Biochemist: The target is a WXG100 family type VII secretion target from Lactobacillales.

Target sequence: MSKIEINGSELTSAIETATSMQKAIKDSLSKADKLQAKLKDCKWRGEAKQSFVAYFDLIHQYHQDFEKALNKQKKALKFLDEAIPDFDSLPAPTKVRNL

Starting minibinder: EDLSEEAKDFAKSLAKEQKAVQKLLAILFGDDDDDDDDDDESSEKKAQKKKFKSPNVVLNKSINMVLQLAENGGGDDFSFDFL

The predicted pose of the binder on its target:
């Protein structure tokens, strides 16, 4: 069984930071959609554009995957955070850092 | 043109995202983030760290690419040397 060594204030900070990061990713996805629309409608042509668009598509897909992974990690952190407020109901009066 | 402005906005958003990634990694893996190259305690933790480290590298390259577009505005002469 793996050890978990994170205190309650760091856990709360991690959840807040993960939430802010998810918002930043969604904002980046919105900006990416705008840039994609401009790329389709602009006068830019050629090999450089094609290379940029190919890489841009990869970045766009990567952001979607990253947002999914972040959401999964955030849910795991929230589950742990909810368990801490019920500490008096749990078997150990000290945190489960020795197990 | 407008492409340059949209590229600049995307680059700014990517920069914010990159800072958020670095901050989250420090909080989640801060206790072992300094020594991560040497000590991996579990495959699950290592896999999670790979996912977050990879976005930081991708974001850095993406910011450079998008800033090149913003500066040049695209165009026929634009040389994209990131690839």
């Amino acid at each position: 069984m793996s050890k978990i060594e994170i205190n309650g204030s760091e856990l709360t900070s991690a959840i807040e930071t993960a939430t802010s990061m998810q918002k930043a990713i969604k904002d980046s996805l919105s900006k990416a959609d705008k840039l994609q629309a401009k790329l389709k409608d602009c006068k830019w042509r050629g090999e450089a554009k094609q290379s940029f668009v190919a890489y841009f598509d990869l970045i766009h897909q990567y952001h979607q995957d990253f947002e999914k992974a972040l959401n999964k990690q955030k849910k795991a952190l929230k589950f742990l955070d909810e368990a801490i407020p019920d500490f008096d109901s749990l078997p150990a009066p000290t945190k489960v850092r020795n197990l | 043109e407008d492409l340059s402005e949209e590229a600049k906005d995307f680059a700014k958003s990517l920069a914010k995202e990159q800072k958020a990634v670095q901050k989250l990694l420090a909080i989640l893996f801060g206790d072992d983030d300094d020594d991560d190259d040497d000590d991996d305690e579990s495959s699950e933790k290592k896999a999670q760290k790979k996912k977050f480290k990879s976005p930081n590298v991708v974001l850095n390259k993406s910011i450079n690419m998008v800033l090149q577009l913003a500066e040049n505005g695209g165009g026929d002469d634009f040389s994209f040397d990131f690839l």

Structural biologist: All structures and binding changes here are computational predictions, not experimental observations.

Biochemist: What does Val21→Lys/Ile27→Met/Ser54→Thr do to the binder?

Structural biologist: The mutant ranks far lower than the start, which remains the working design. In the binder's first helix, Val21 originally rests against target Met21 and Phe66, and Ile27 against target Ser13, Ala14 and Thr17. Binder Ser54, in the second helix, only grazes the target. The mutant has no reliable bound model, but placing a charge against a hydrophobic patch is a plausible problem.

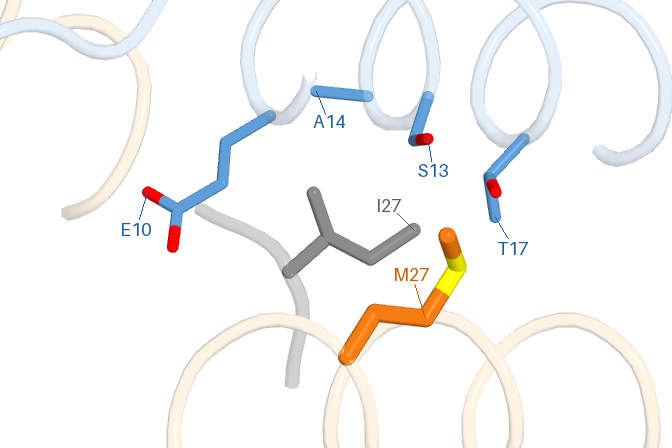
Binder Ile27→Met near target Ser13, Ala14 and Thr17, with the old side chain gray, the new one orange and target residues blue. These views use one predicted model apiece and draw its polar contacts as dashes; a bond that most other predictions lack is treated as absent in the text.

Biochemist: How about Glu6→Asn/Leu69→Phe?

Structural biologist: Predicted affinity decreases. Binder Glu6, in the first helix, lies against target Leu35 and Lys38, while Leu69, in the second, meets target Trp44 and Phe52. A rigid phenyl ring may fit those aromatics less well than leucine, though the mutant's placement is uncertain and either mutation could be responsible.

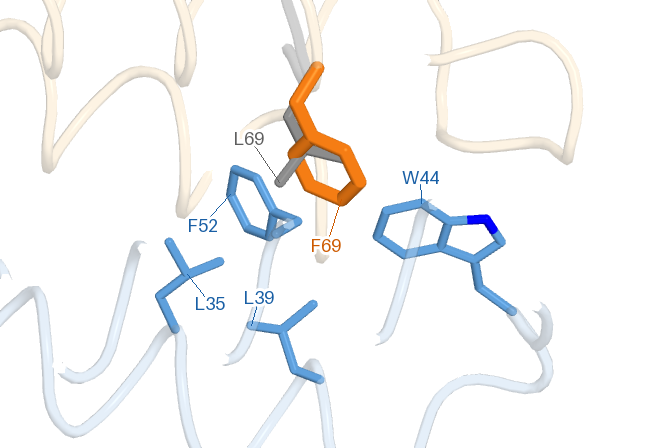
Binder Leu69→Phe near target Leu35, Leu39, Trp44 and Phe52.

Biochemist: And Phe10→Val/Ala20→Arg, both in the first helix?

Structural biologist: That is a far poorer predicted binder. Its Phe10 originally nestles among target Ser28, Lys31, Ala32, Leu35 and Phe56, and Ala20 touches target Met21. Valine probably leaves much of the ring's space empty, while arginine brings charge to a nonpolar contact. No dependable structure is available to check either idea.

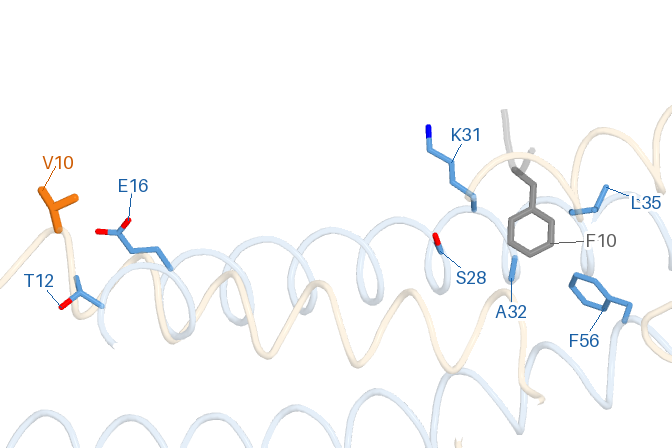
Binder Phe10→Val, overlaid on the earlier pose, with target Ser28, Lys31, Ala32, Leu35 and Phe56.

Biochemist: What happens with Met65→Gln/Phe78→Leu?

Structural biologist: Predicted affinity is essentially unchanged, so the working design stays. In the binder's second helix, Gln65 keeps methionine's contact with target Tyr55 but loses target Phe52. In the tail loop, Leu78 meets target Trp44 as phenylalanine does. A new backbone hydrogen bond between binder Ser62 and target Tyr55 may offer some compensation.

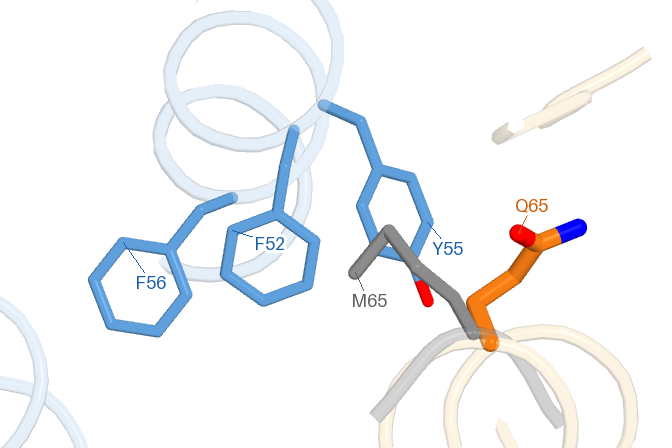
Binder Met65→Gln near target Phe52, Tyr55 and Phe56.

Biochemist: What about Ala7→Ile/Phe78→Met?

Structural biologist: It ranks lower, and its binding arrangement is unresolved. Binder Ala7, in the first helix, just brushes target Leu35, so a branched side chain might crowd that spot. Methionine also replaces the ring facing target Trp44, although the previous mutant suggests that ring is dispensable.

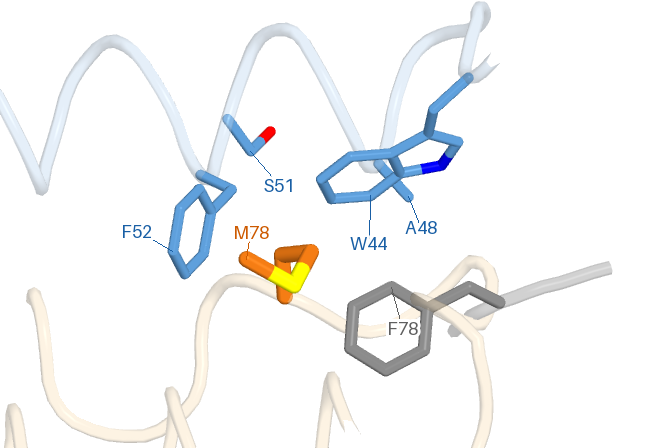
Binder Phe78→Met, overlaid on the earlier pose, with target Trp44, Ala48, Ser51 and Phe52.

Biochemist: How does Ala20→Lys/Leu24→Glu/Asp76→Asn/Phe82→Leu fare?

Structural biologist: Predicted affinity decreases sharply. Binder Leu24, in the first helix, covers target Ala14, Thr17, Ala18 and Met21, a largely nonpolar surface where burying a carboxylate should be costly. Lys20 adds another charge nearby. In the binder's tail, Phe82 originally contacts target Tyr55, while Asp76 is peripheral. Without a trustworthy pose, these contributions remain guesses.

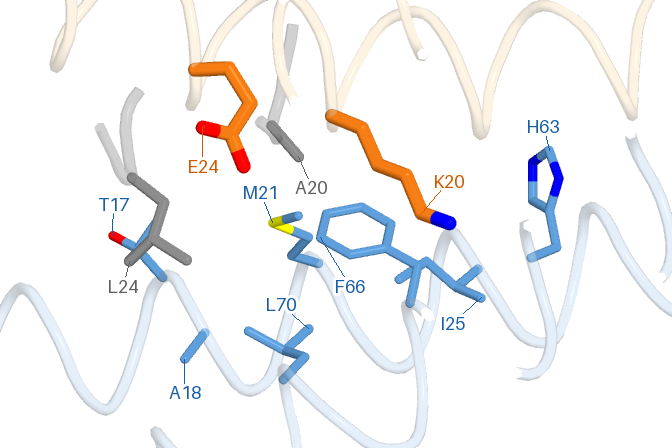
Binder Leu24→Glu/Ala20→Lys, overlaid on the earlier pose, with target Thr17, Ala18 and Met21.

Biochemist: And Phe10→Asn/Asp31→Asn/Pro55→Phe/Gly75→Met?

Structural biologist: This mutant ranks far lower and cannot be placed reliably. Small, polar asparagine seems a poor substitute for binder Phe10 beside target Leu35 and Phe56. However, binder Pro55 normally meets target Tyr62 and Phe66, and Gly75 makes a backbone hydrogen bond to target Trp44, so those mutations may matter too. Binder Asp31, in a loop, has no lasting contact.

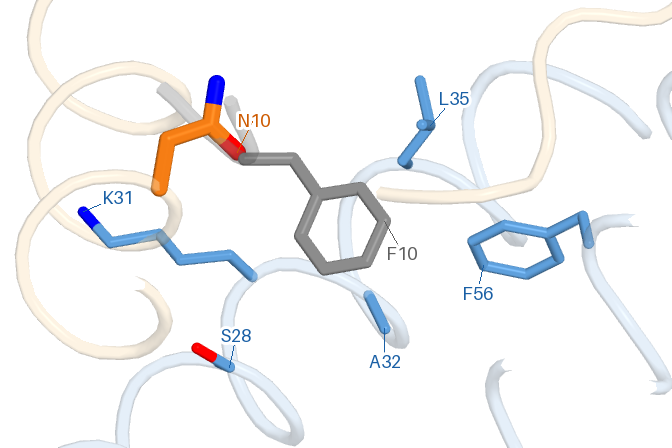
Binder Phe10→Asn, overlaid on the earlier pose, with target Ala32, Leu35 and Phe56.

Biochemist: What does Leu24→Tyr/Pro55→Gln give?

Structural biologist: A better predicted binder, which becomes the working design. Its Tyr24 retains leucine's contacts and also reaches target Gln73, forming a hydrogen bond. Tyrosine plausibly suits a nonpolar patch with a polar rim. Binder Gln55 still meets target Tyr62 and Phe66, and removing proline might steady the second helix, so either mutation could contribute.

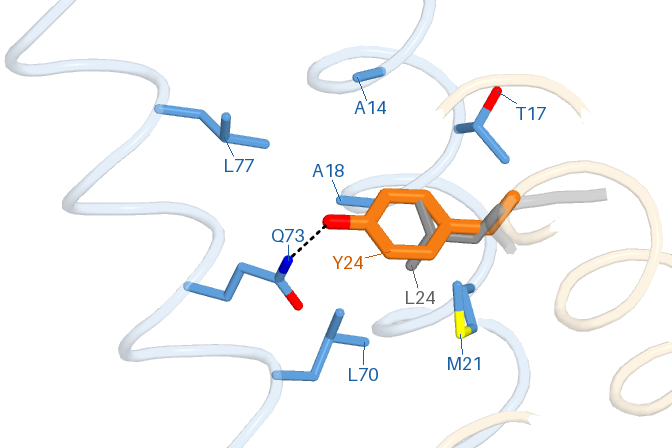
Binder Leu24→Tyr near target Ala14, Thr17, Ala18, Met21 and Gln73.

Biochemist: From there, what about Ser13→Gly/Tyr24→Trp/Leu28→Arg?

Structural biologist: It ranks about level and is not carried forward. In the binder's first helix, Gly13 keeps only a backbone hydrogen bond to target Ser28. Trp24 still covers the nonpolar patch, exchanging target Gln73 for Leu77, and Arg28 finds no stable partner. A new salt bridge from binder Asp9 to target Lys31 may help offset the lost hydrogen bonds.

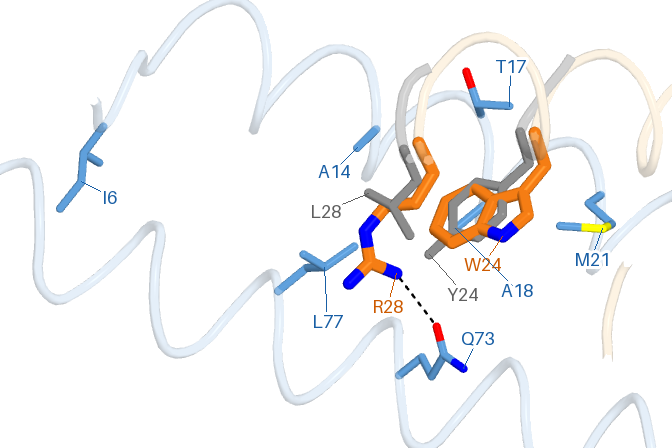
Binder Tyr24→Trp/Leu28→Arg near target Ala14, Met21, Gln73 and Leu77.

Biochemist: How about Leu14→Ile/Ile27→Gln/Leu28→Pro?

Structural biologist: Predicted affinity decreases. Binder residue 14 still touches target His63, but Gln27 trades isoleucine's packing for a hydrogen bond to target Thr17. Binder Tyr24 also loses packing against target Ala18 and Gln73. Proline lacks the amide hydrogen that helices use, so Pro28 may distort this end of the first helix.

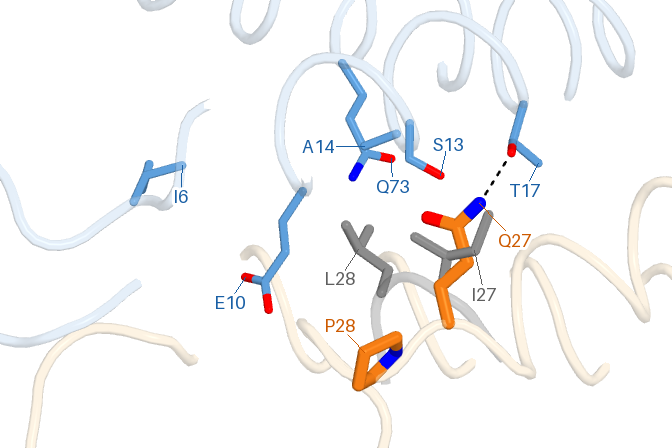
Binder Ile27→Gln/Leu28→Pro near target Ser13, Ala14 and Thr17.

Biochemist: And Phe10→Trp/Met65→Gly?

Structural biologist: The mutant is a poorer predicted binder. Its Trp10 adds contact with target Leu35 and a hydrogen bond to the backbone of target Ser28, but binder Ser13 loses hydrogen bonds to that same serine. Gly65 gives up most of the packing against target Phe52 and Tyr55, and may loosen the helix. Those losses could outweigh anything the larger ring offers.

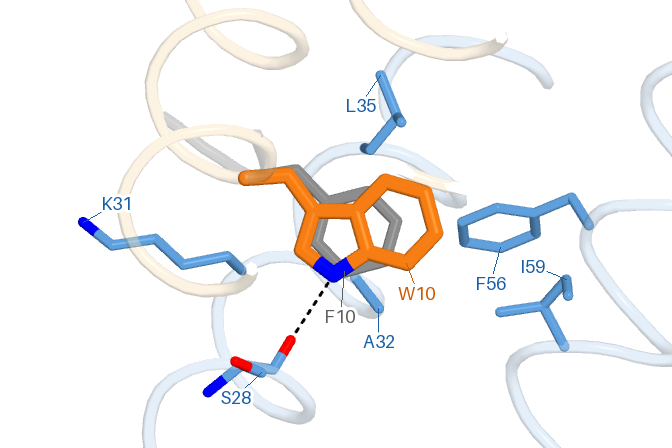
Binder Phe10→Trp near target Ser28, Leu35, Phe56 and Ile59.

Biochemist: What comes of Glu17→Asp/Phe52→Leu/Gln55→Arg/Gly75→Asp?

Structural biologist: It ranks lower. In the binder's first helix, Asp17 loses glutamate's hydrogen bonds to target Ser28 and His63, probably because it is shorter. In the second, binder Phe52 contacts target Met21, Phe66, Leu70 and Gln73, whereas leucine retains only Met21. Binder Arg55 gains a hydrogen bond to target His63, and Asp75 preserves the backbone bond to target Trp44, apparently without making up the difference.

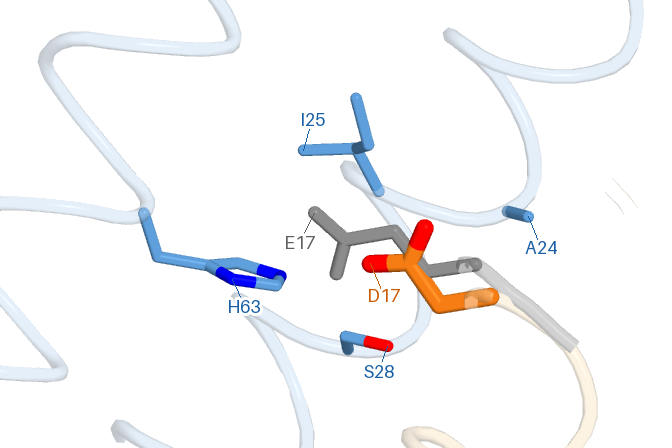
Binder Glu17→Asp near target Ile25, Ser28 and His63.

Biochemist: What about Phe10→Tyr/Ala20→Leu/Asp40→Gly/Glu44→Thr?

Structural biologist: Predicted affinity increases, making this the working design. Binder Tyr10 occupies phenylalanine's site, gaining target Leu35 and losing Ile59. Binder Leu20 reaches target Ser20 as well as Met21. Neither Gly40, in the connecting loop, nor Thr44, in the second helix, holds a contact, so fuller packing along the first helix is the likelier explanation.

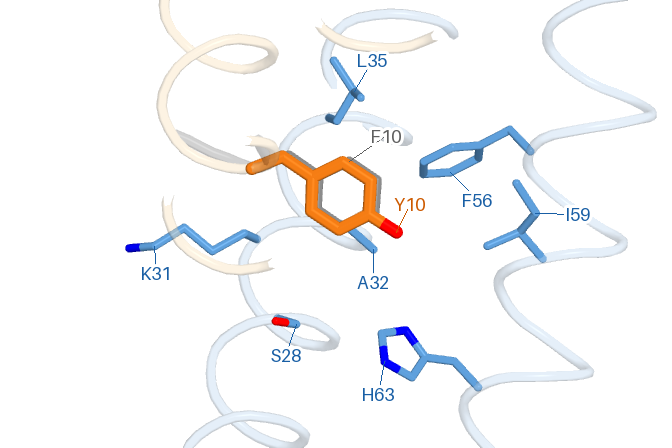
Binder Phe10→Tyr near target Ser28, Lys31, Ala32, Leu35 and Phe56.

Biochemist: How does Asp9→Trp/Lys23→Ser/Leu69→Asp compare?

Structural biologist: It is a much poorer predicted binder, with no credible bound structure. In the working design, Leu69 sits among target Leu35, Trp44 and Phe52, hydrophobic surroundings that should disfavor aspartate. The other mutations remove binder Asp9, which forms a salt bridge with target Lys31, and shorten Lys23, which leans on target Thr17. All three could hurt.

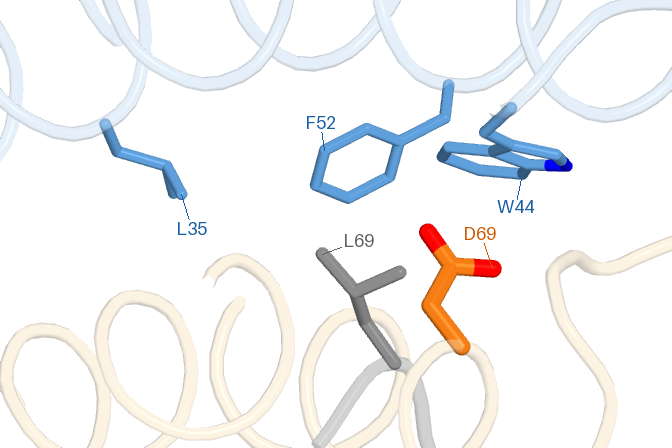
Binder Leu69→Asp near target Leu35, Trp44 and Phe52.

Biochemist: And Glu6→Thr/Lys51→Met/Val58→Ile?

Structural biologist: This ranks higher and takes over as the working design. Binder Thr6 adds target Lys34 to its contacts with Leu35 and Lys38. In the second helix, Met51 meets target Phe66 and Ala69 as lysine does, but without a charge, and Ile58 reaches target Ile59 alongside Tyr62. Together they may match these nonpolar surfaces more closely.

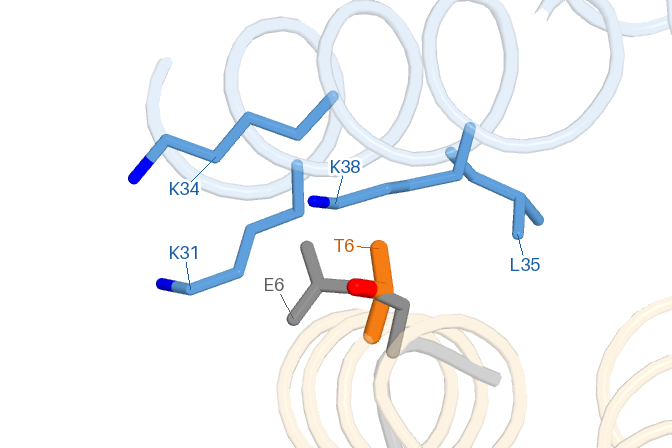
Binder Glu6→Thr near target Lys31, Lys34, Leu35 and Lys38.

Biochemist: What happens with Lys23→Glu/Leu28→Tyr/Ser62→Ala?

Structural biologist: Predicted affinity holds about steady, and the mutations are not kept. Binder Glu23 largely withdraws from target Thr17, residue 28 switches from target Ala14 to Leu77, and Ala62 settles against target Ile59. The gains and losses may simply cancel.

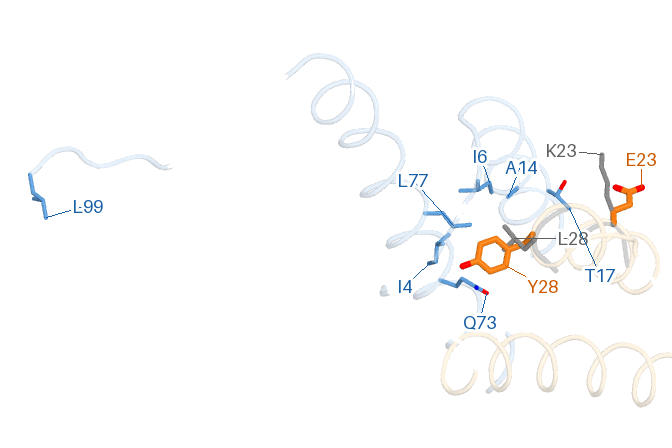
Binder Leu28→Tyr/Lys23→Glu near target Ala14, Thr17 and Leu77.

Biochemist: How about Glu1→Gln/Gln48→Glu/Ser54→Asn?

Structural biologist: It is a better predicted binder and becomes the working design. In its second helix, Glu48 turns a glancing contact with target Gln73 into a hydrogen bond, as suits a carboxylate facing an amide. Binder Gln1 has no persistent partner, and Asn54 only skims target Tyr62. The new bond is a plausible cause, though its effect is not isolated.

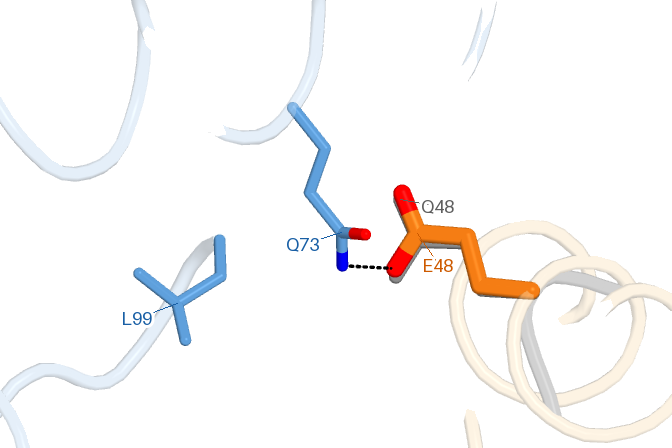
Binder Gln48→Glu with target Gln73 and Leu99.

Biochemist: Which design comes out best overall?

Structural biologist: That one, which ranks far higher than the start. It carries Glu1→Gln/Glu6→Thr/Phe10→Tyr/Ala20→Leu/Leu24→Tyr/Asp40→Gly/Glu44→Thr/Gln48→Glu/Lys51→Met/Ser54→Asn/Pro55→Gln/Val58→Ile.

Final sequence: QDLSETAKDYAKSLAKEQKLVQKYLAILFGDDDDDDDDDGESSTKKAEKKMFKNQNVILNKSINMVLQLAENGGGDDFSFDFL

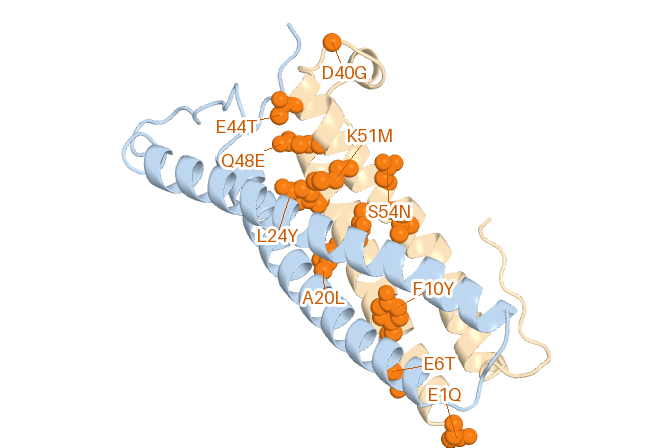
The final complex, with the target pale blue, the binder pale orange and side chains that differ from the start as orange spheres.

Biochemist: So what does this target want from a binder?

Structural biologist: The predictions favor a long hydrophobic face supported by hydrogen bonds, although mutations always come in groups here, so individual preferences are inferred. On the binder's first helix, they favor tyrosine or phenylalanine at 10, against target Leu35 and Phe56, and an aromatic at 24, over target Ala14, Ala18 and Met21. Nonpolar residues at 20, 21 and 27 extend that face, while glutamate at 17 has the reach to bond with target Ser28 and His63.

On the second helix, they favor hydrophobic Met51, Phe52, Ile58 and Leu69, with Glu48 bonding to target Gln73. Binder Met65 and the tail phenylalanines cover target Trp44, Phe52 and Tyr55, with some tolerance at 65 and 78.

The predictions disfavor charge at binder positions 21, 24 and 69, small residues at 10, shorter side chains at 17 and 52, proline at 28 and glycine at 65.